The target is TusA, a small sulfur-carrier protein (a sulfurtransferase) from Alphaproteobacteria. The site considered here is mostly helical, taking in target residues from Leu15 to Lys25, His48 and Thr52, with Leu11 and Pro14 in an adjoining loop.

Target sequence: MQKQLFDFTGLKCPLPVLKARRALKSMAIGQLAEITADDPAAPIDFQHFCETSGHMLEQQSEQDGLFTFLIRKSNE

The binder is a nanobody of 118 residues, numbered sequentially along the chain, with binding loops CDR1, CDR2 and CDR3. All structures and binding effects described here are computed, not measured.

Starting design: QVQLVESGGGLVQAGGSLRLSCAASRSVSNIHLMGWYRQAPGKQRELVADITTDGITEYADSVKGRFTIARDNAKNTAYLQMNSLKPEDTAVYYCNAETGGYIYEDLWGQGTQVTVSS

This is the structural model for those sequences.
């Protein structure tokens, strides 16, 4: 599977999004990033990031304050 | 336009050390991340190390234990101490800073050559 895993737990806004932005820059279009974060702001921040960057937020979930985002590299 | 100024590159023998510095203009605000990328001939640019405002660091596996990143927030300056250098570390090293609030932006240096001879 071409999915890449990134653990951004312990980081607070805006760092999870900034590190995801960096990770996506090094990925090929069509690749999938699975990102975990535990900042309560993460769901809002990642939705905004995907809307403004053009990457596709394909799935998000939460379990016990741990958020998981599946983001497809969709733009350069 | 805001610039990052890199210094400290050069030629060094294997096993040696270099210290890179990167200073951002003081007019730059909200620098959240500073770090270093490198690009060797024929390879993609890769993250070497970065550091947050709060001092949280990340390193590429290939440099862990040999490189140390530090940051002076008052001077908007990042430092990369590179010890136990290997020929594989030969690359152009680029400083990067991530800034902004609503829209995030990258600032890049022009790069400094690091050459490690055997």
């Amino acid at each position: 599977m071409q999915k890449q895993l990134f653990d951004f737990t312990g980081l607070k806004c805006p760092l999870p999004v900034l590190k995801a932005r960096r990770a996506l820059k090094s990925m090929a279009i069509g690749q999938l990033a699975e990102i975990t974060a535990d900042d309560p702001a993460a769901p809002i921040d990642f939705q905004h990031f995907c809307e403004t960057s053009g990457h596709m937020l394909e799935q998000q979930s939460e379990q016990d304050g741990l958020f998981t985002f599946l983001i497809r590299k969709s733009n350069e | 336009q805001v610039q990052l100024v890199e210094s400290g590159g050069g030629l060094v023998q294997a096993g040696g050390s270099l210290r890179l510095s990167c200073a951002a203009s003081r007019s730059v605000s909200n620098i959240h991340l500073m770090g270093w990328y490198r690009q060797a001939p024929g390879k993609q640019r890769e993250l070497v190390a970065d550091i947050t405002t709060d001092g949280i660091t990340e390193y590429a596996d290939s440099v862990k234990g040999r490189f140390t990143i530090a940051r002076d927030n008052a001077k908007n300056t990042a430092y990369l101490q590179m010890n136990s250098l290997k020929p594989e570390d030969t690359a152009v090293y680029y400083c990067n800073a991530e800034t902004g609030g609503y829209i995030y932006e990258d600032l890049w240096g022009q790069g400094t050559q690091v050459t490690v001879s055997s």

The starting design cannot be placed reliably on the target. The first variant has leucine in place of Glu98 and glycine in place of Glu105, both in CDR3. This form is predicted to grip the target about as tightly as the start. Removing these negative charges leaves its placement unresolved, and neither substitution is kept.

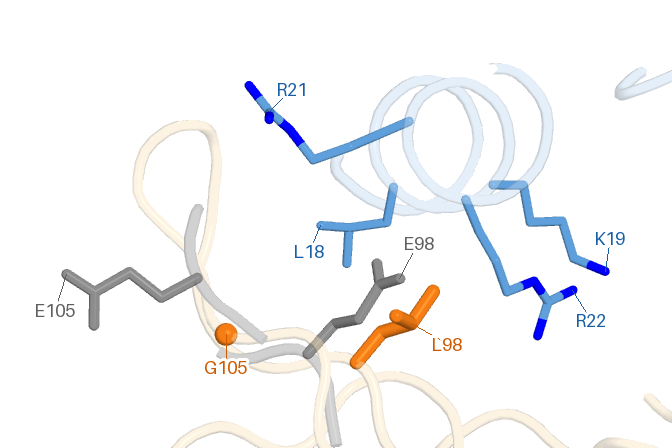
Leucine at 98 and glycine at 105 near target Leu18, Lys19, Arg21 and Arg22, with old side chains gray, new ones orange and target residues blue. Throughout, dashed lines are the polar contacts of just the one model drawn; the text goes by what most predictions agree on, which may be fewer bonds.

The next variant has glutamate in place of Asp50 in CDR2 and leucine in place of Asp106 in CDR3. The predicted result is a setback. One substitution lengthens an acidic side chain and the other removes a charge, but with no dependable pose, neither can be singled out.

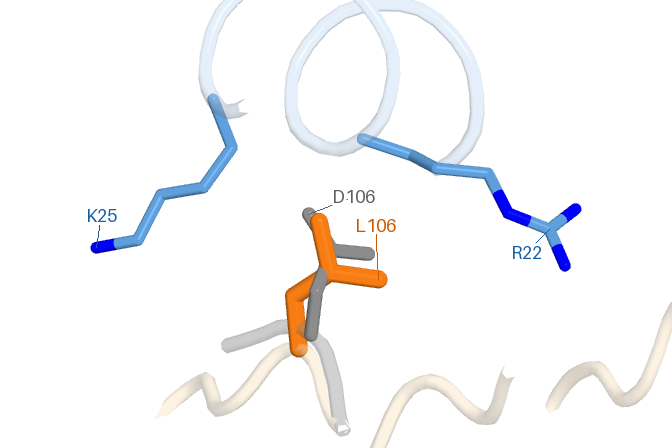
Leucine in place of Asp106 near target Arg22 and Lys25, with the old binder laid onto the new pose.

Proline in place of Glu58, in CDR2, lowers predicted binding. Proline removes a charge and constrains the backbone, but there are no trustworthy contacts to show whether either matters.

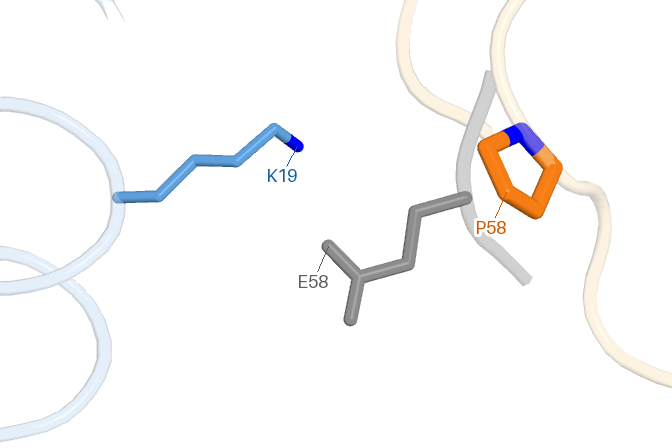
Proline in place of Glu58, with target Lys19.

With phenylalanine in place of Leu33, in CDR1, the computed effect on binding is negative. The side chain stays hydrophobic but grows bulkier. The pose remains uncertain, so poor fit is only a possibility.

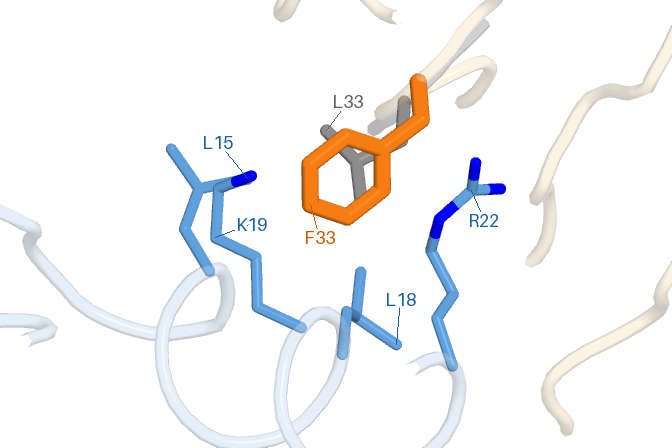
Phenylalanine in place of Leu33, with target Leu15, Leu18, Lys19 and Arg22.

Proline in place of the same Leu33 is expected to make the binder neither tighter nor looser. Since neither version settles on the target, this says little about what the position tolerates. The starting design remains the best design so far.

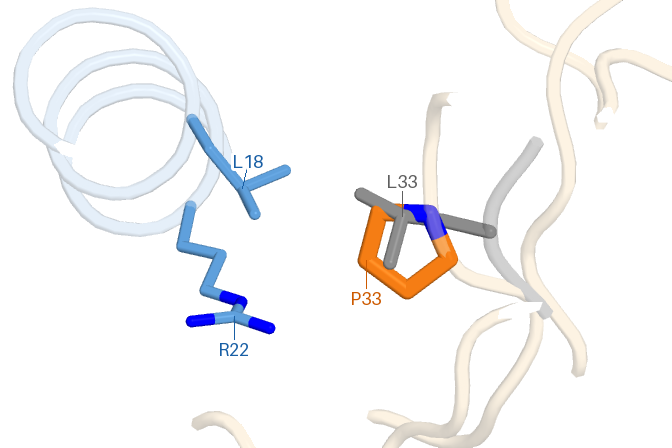
Proline in place of Leu33 near target Leu18 and Arg22, with the old binder laid onto the new pose.

The form with proline in place of Glu98, in CDR3, is predicted to grip the target more tightly. A credible pose now appears, with Pro98 resting against target Leu18. A nonpolar ring suits that neighbor, but leucine here did not help in the first, double variant, so proline may also act by shaping the loop. Pro98 is carried forward.

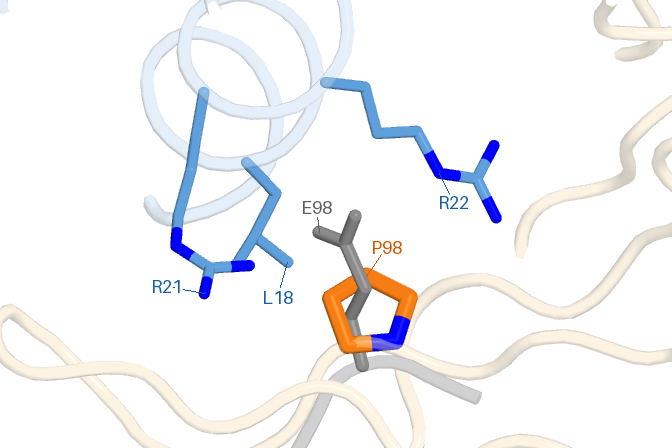
Proline in place of Glu98, with target Leu18, Arg21 and Arg22.

Valine in place of the binder's Thr52, in CDR2, together with phenylalanine in place of Tyr102, in CDR3, is a predicted setback. Beforehand, Thr52 lies against target Leu15, while Tyr102 touches target Asp45 and His48 and hydrogen-bonds to Asp45. Afterward the pose is no longer reliable. Each substitution removes a hydroxyl group, and losing the bond to Asp45 is a plausible cost, though the two are not tested separately.

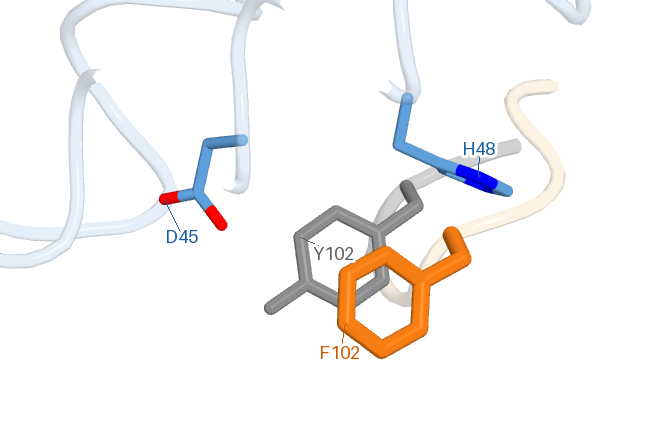
Phenylalanine in place of Tyr102, with target Asp45 and His48.

Isoleucine in place of Pro98 keeps predicted binding about steady. Like proline, it sits against target Leu18, which the binder's His32 now also reaches. Either nonpolar side chain seems adequate here, and the best design so far retains proline.

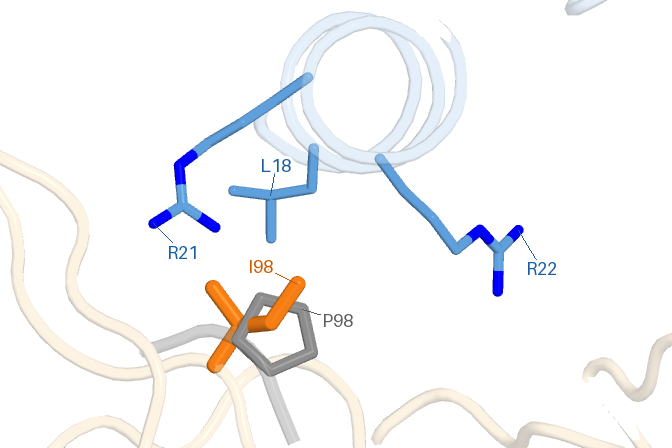
Isoleucine in place of Pro98, with target Leu18, Arg21 and Arg22.

When isoleucine in place of Pro98 is combined with tryptophan in place of Met34, in CDR1, the computed effect is positive. Ile98 and His32 again meet target Leu18, while Tyr102 loses its packing against target His48. Because isoleucine alone was neutral, the gain points to tryptophan, at least in this pairing. Yet Trp34, like methionine, only grazes target Arg22, so contacts do not explain it; tryptophan may instead support the loop from within. Both substitutions are carried forward.

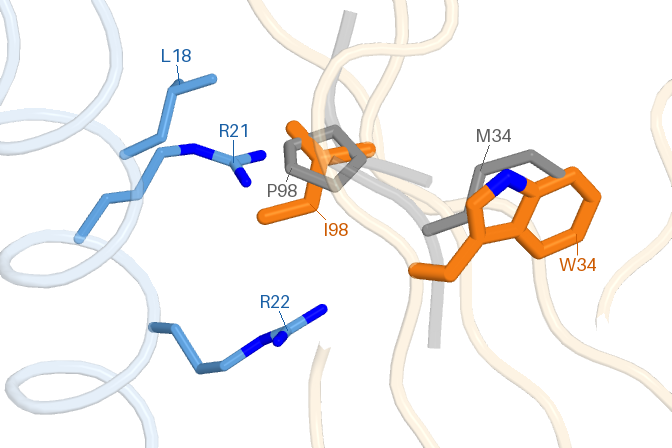
Isoleucine at 98 and tryptophan at 34, with target Leu18, Arg21 and Arg22.

Serine in place of the binder's Thr52 is expected to make a tighter binder. Serine still touches target Leu15, but its neighbors adjust. The binder's Ile56 moves from target Leu11 to Leu15, and Tyr102 settles against target His48 and Thr52, while Leu33 and Asn96 give up contacts with target Arg22. Shedding a methyl group while keeping the hydroxyl may let CDR2 seat more comfortably. Ser52 joins the best design so far.

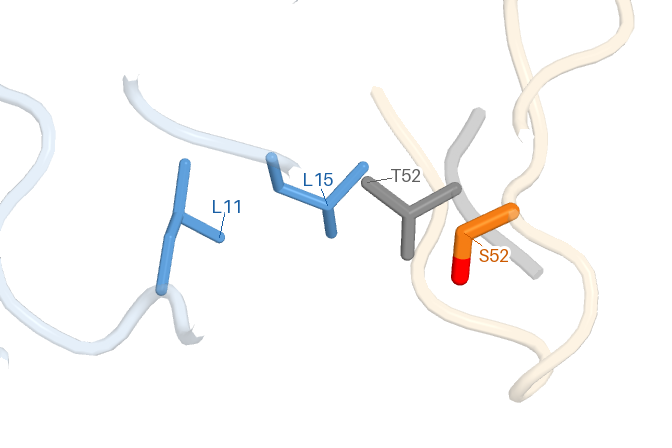
Serine in place of the binder's Thr52, with target Leu11 and Leu15.

The form with arginine in place of Asp106, in CDR3, is predicted to grip the target far less tightly. Asp106 forms a salt bridge with target Arg21, whereas arginine finds no lasting partner. The pose shifts, and the binder's His32 and Leu33 come away from target Leu18. Reversing the charge probably turns an attraction into a repulsion at this basic patch.

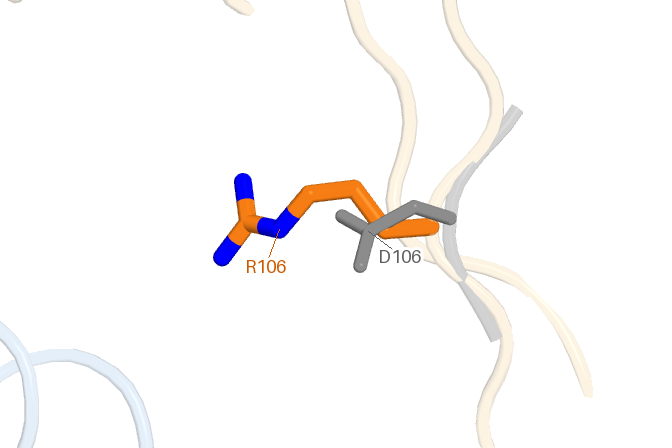
Arginine in place of Asp106, with the old binder laid onto the new pose and no target residue close enough to draw.

Threonine in place of Ser52, with isoleucine in place of Tyr104 in CDR3, is a large predicted setback. Thr52 still meets target Leu15. Ile104 keeps tyrosine's contacts with target Leu18 and Arg21 but lacks the backbone hydrogen bond to Arg21. The binder's His32 also leaves target Pro14, and Leu33 leaves target Leu18. Since the variant undoes a favorable substitution as well, isoleucine's share of the loss is unclear.

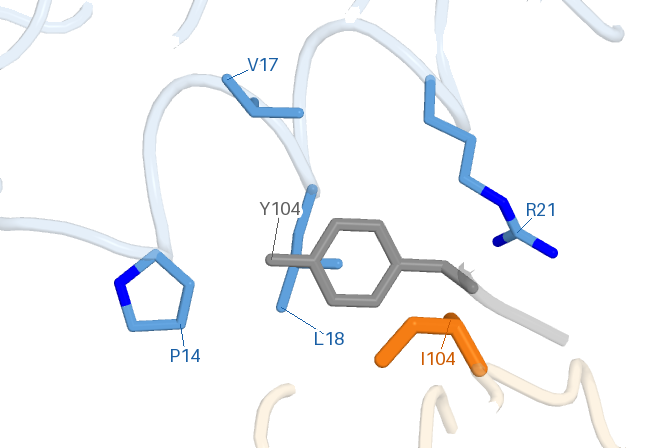
Isoleucine in place of Tyr104, with target Pro14, Val17, Leu18 and Arg21.

Methionine in place of Tyr104, made alone, sharply lowers predicted binding. It too lies against target Leu18 and Arg21 without the backbone hydrogen bond, and His32 again loses target Pro14. Hydrophobic character is apparently not enough. The broad tyrosine ring may both cover this surface and hold the backbone in position for that bond.

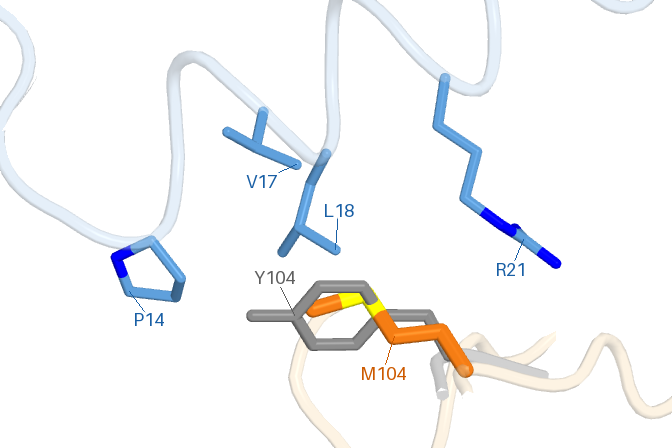
Methionine in place of Tyr104, with target Pro14, Val17, Leu18 and Arg21.

With aspartate in place of Glu58, the computed effect is about neutral. Glutamate forms a salt bridge with target Lys19, which the shorter aspartate hardly reaches. That bridge seems dispensable, perhaps because the binder's Asp50 also pairs with Lys19. Glu58 stays.

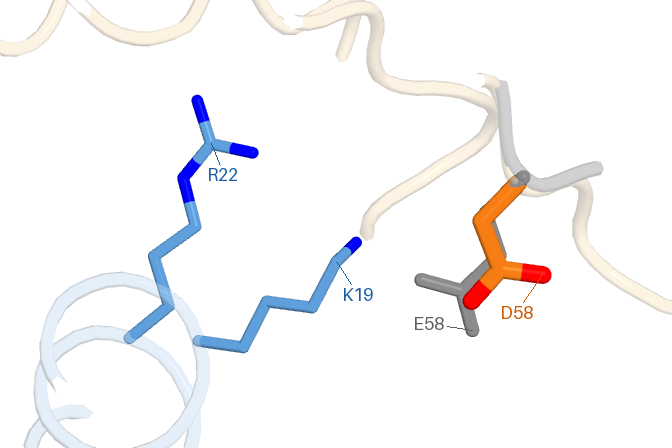
Aspartate in place of Glu58, with target Lys19 and Arg22.

Glutamate in place of Asp50, this time alone, is expected to make a tighter binder. Both acids form salt bridges with target Lys19 and Arg22. With glutamate, the binder's Leu33 regains contact with Arg22, Trp34 makes a backbone hydrogen bond to it, and Ile56 regains target Leu11, although framework Leu47 loses touch with Arg22. The extra methylene may let the charges pair while the neighbors fit better. Glu50 is carried forward. Its earlier appearance in an unfavorable pair, on a different background, was a poor guide to its effect here.

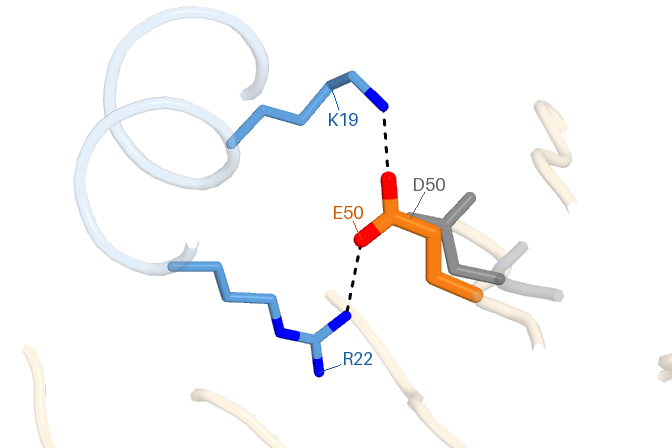
Glutamate in place of Asp50, with target Lys19 and Arg22.

The form with arginine in place of Leu33 is predicted to grip the target far less tightly. Leucine nestles against target Leu18 and Arg22, but with arginine the binder has no dependable placement. A long, positive side chain probably fits poorly between a leucine and another arginine. The earlier phenylalanine result is also consistent with limited room here.

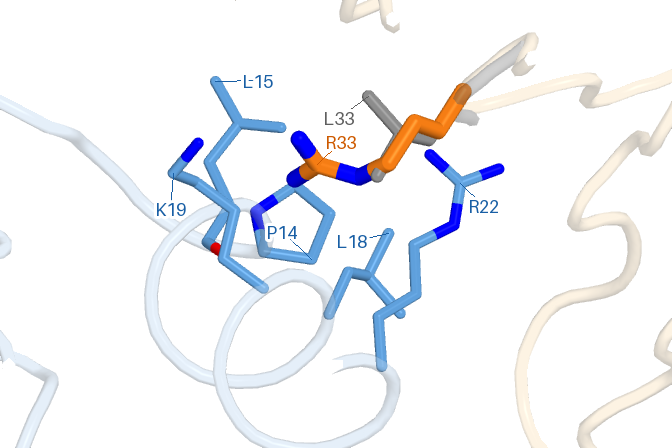
Arginine in place of Leu33 near target Pro14, Leu15, Leu18, Lys19 and Arg22, with the variant laid onto the earlier design's pose.

Aspartate in place of Gly35 in CDR1, together with glutamine in place of Ile98, is a large predicted setback. Glycine only skims target Arg22, whereas aspartate forms a salt bridge with it. Gln98 keeps isoleucine's contact with target Leu18 but not with Arg22, and adds hydrogen bonds to Arg21 and the Leu18 backbone. Meanwhile Leu33 and Trp34 lose their hold on Arg22, and Ile56 leaves target Leu15. The new polar bonds may not repay the cost of burying polar groups and disturbing the packing, though neither substitution can be blamed alone.

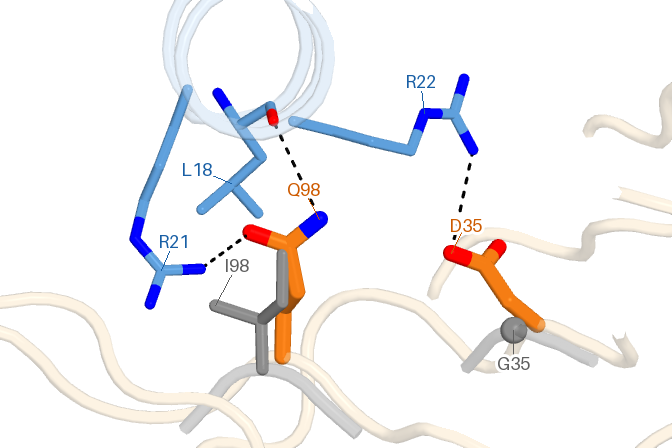
Glutamine at 98 and aspartate at 35, with target Leu18, Arg21 and Arg22.

With tyrosine in place of Glu50, the computed effect is strongly negative. A bulky neutral ring cannot reproduce the salt bridges to target Lys19 and Arg22, and the pose becomes unreliable. Together with the aspartate comparison, this suggests that position 50 depends on negative charge and is tuned by length.

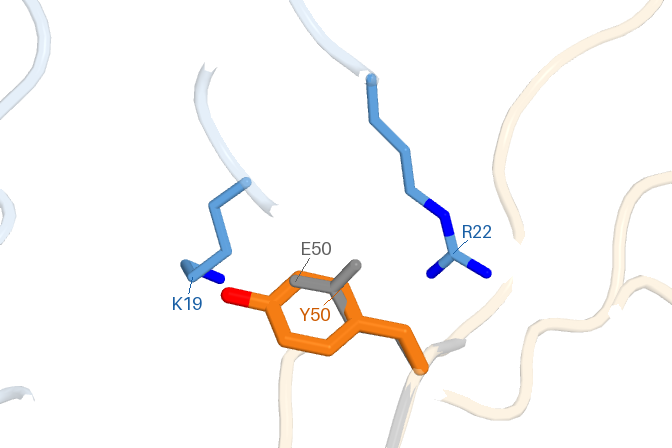
Tyrosine in place of Glu50 near target Lys19 and Arg22, with the variant laid onto the earlier design's pose.

The best design overall differs from the start by Trp34, Glu50, Ser52 and Ile98. It is predicted to bind far better than the start, although its modelled interface carries only moderate confidence.

Final design: QVQLVESGGGLVQAGGSLRLSCAASRSVSNIHLWGWYRQAPGKQRELVAEISTDGITEYADSVKGRFTIARDNAKNTAYLQMNSLKPEDTAVYYCNAITGGYIYEDLWGQGTQVTVSS

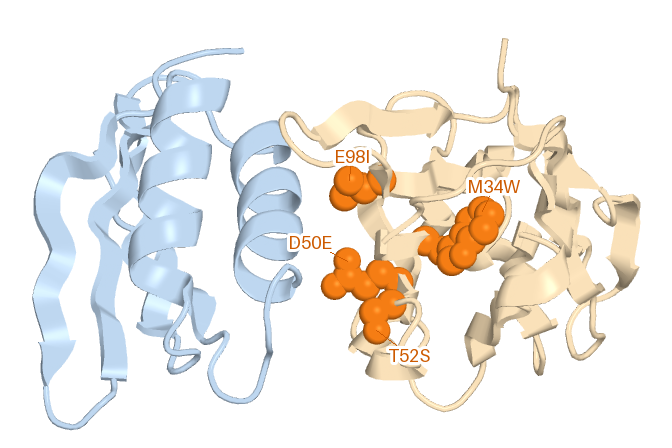
The whole final complex, with the target pale blue, the binder pale orange and side chains that differ from the start as orange spheres.

The predictions favor a binder that covers the target's hydrophobic patch and meets the surrounding positive charges with acids. Around target Leu18, they favor leucine at binder position 33, a nonpolar residue such as isoleucine at 98, and tyrosine at 104, whose backbone also bonds to target Arg21. For the charges, they favor glutamate at 50, facing target Lys19 and Arg22, and aspartate at 106, facing target Arg21 and Lys25. The salt bridge from Glu58 appears less important.

Small, polar serine is preferred at 52, beside target Leu15, and tryptophan at 34 helps in the company of Ile98. In the final model, the binder's His32 and Ile56 extend the contact to target Pro14 and Leu11, Asn96 hydrogen-bonds to target Arg22, and Tyr102 meets target His48 and Thr52, though none of these is tested alone. The predictions argue against positive charge at 33 or 106, aromatic bulk at 33 or 50, aliphatic replacements for Tyr104, and adding polar groups at 35 and 98 together, even when they make new bonds.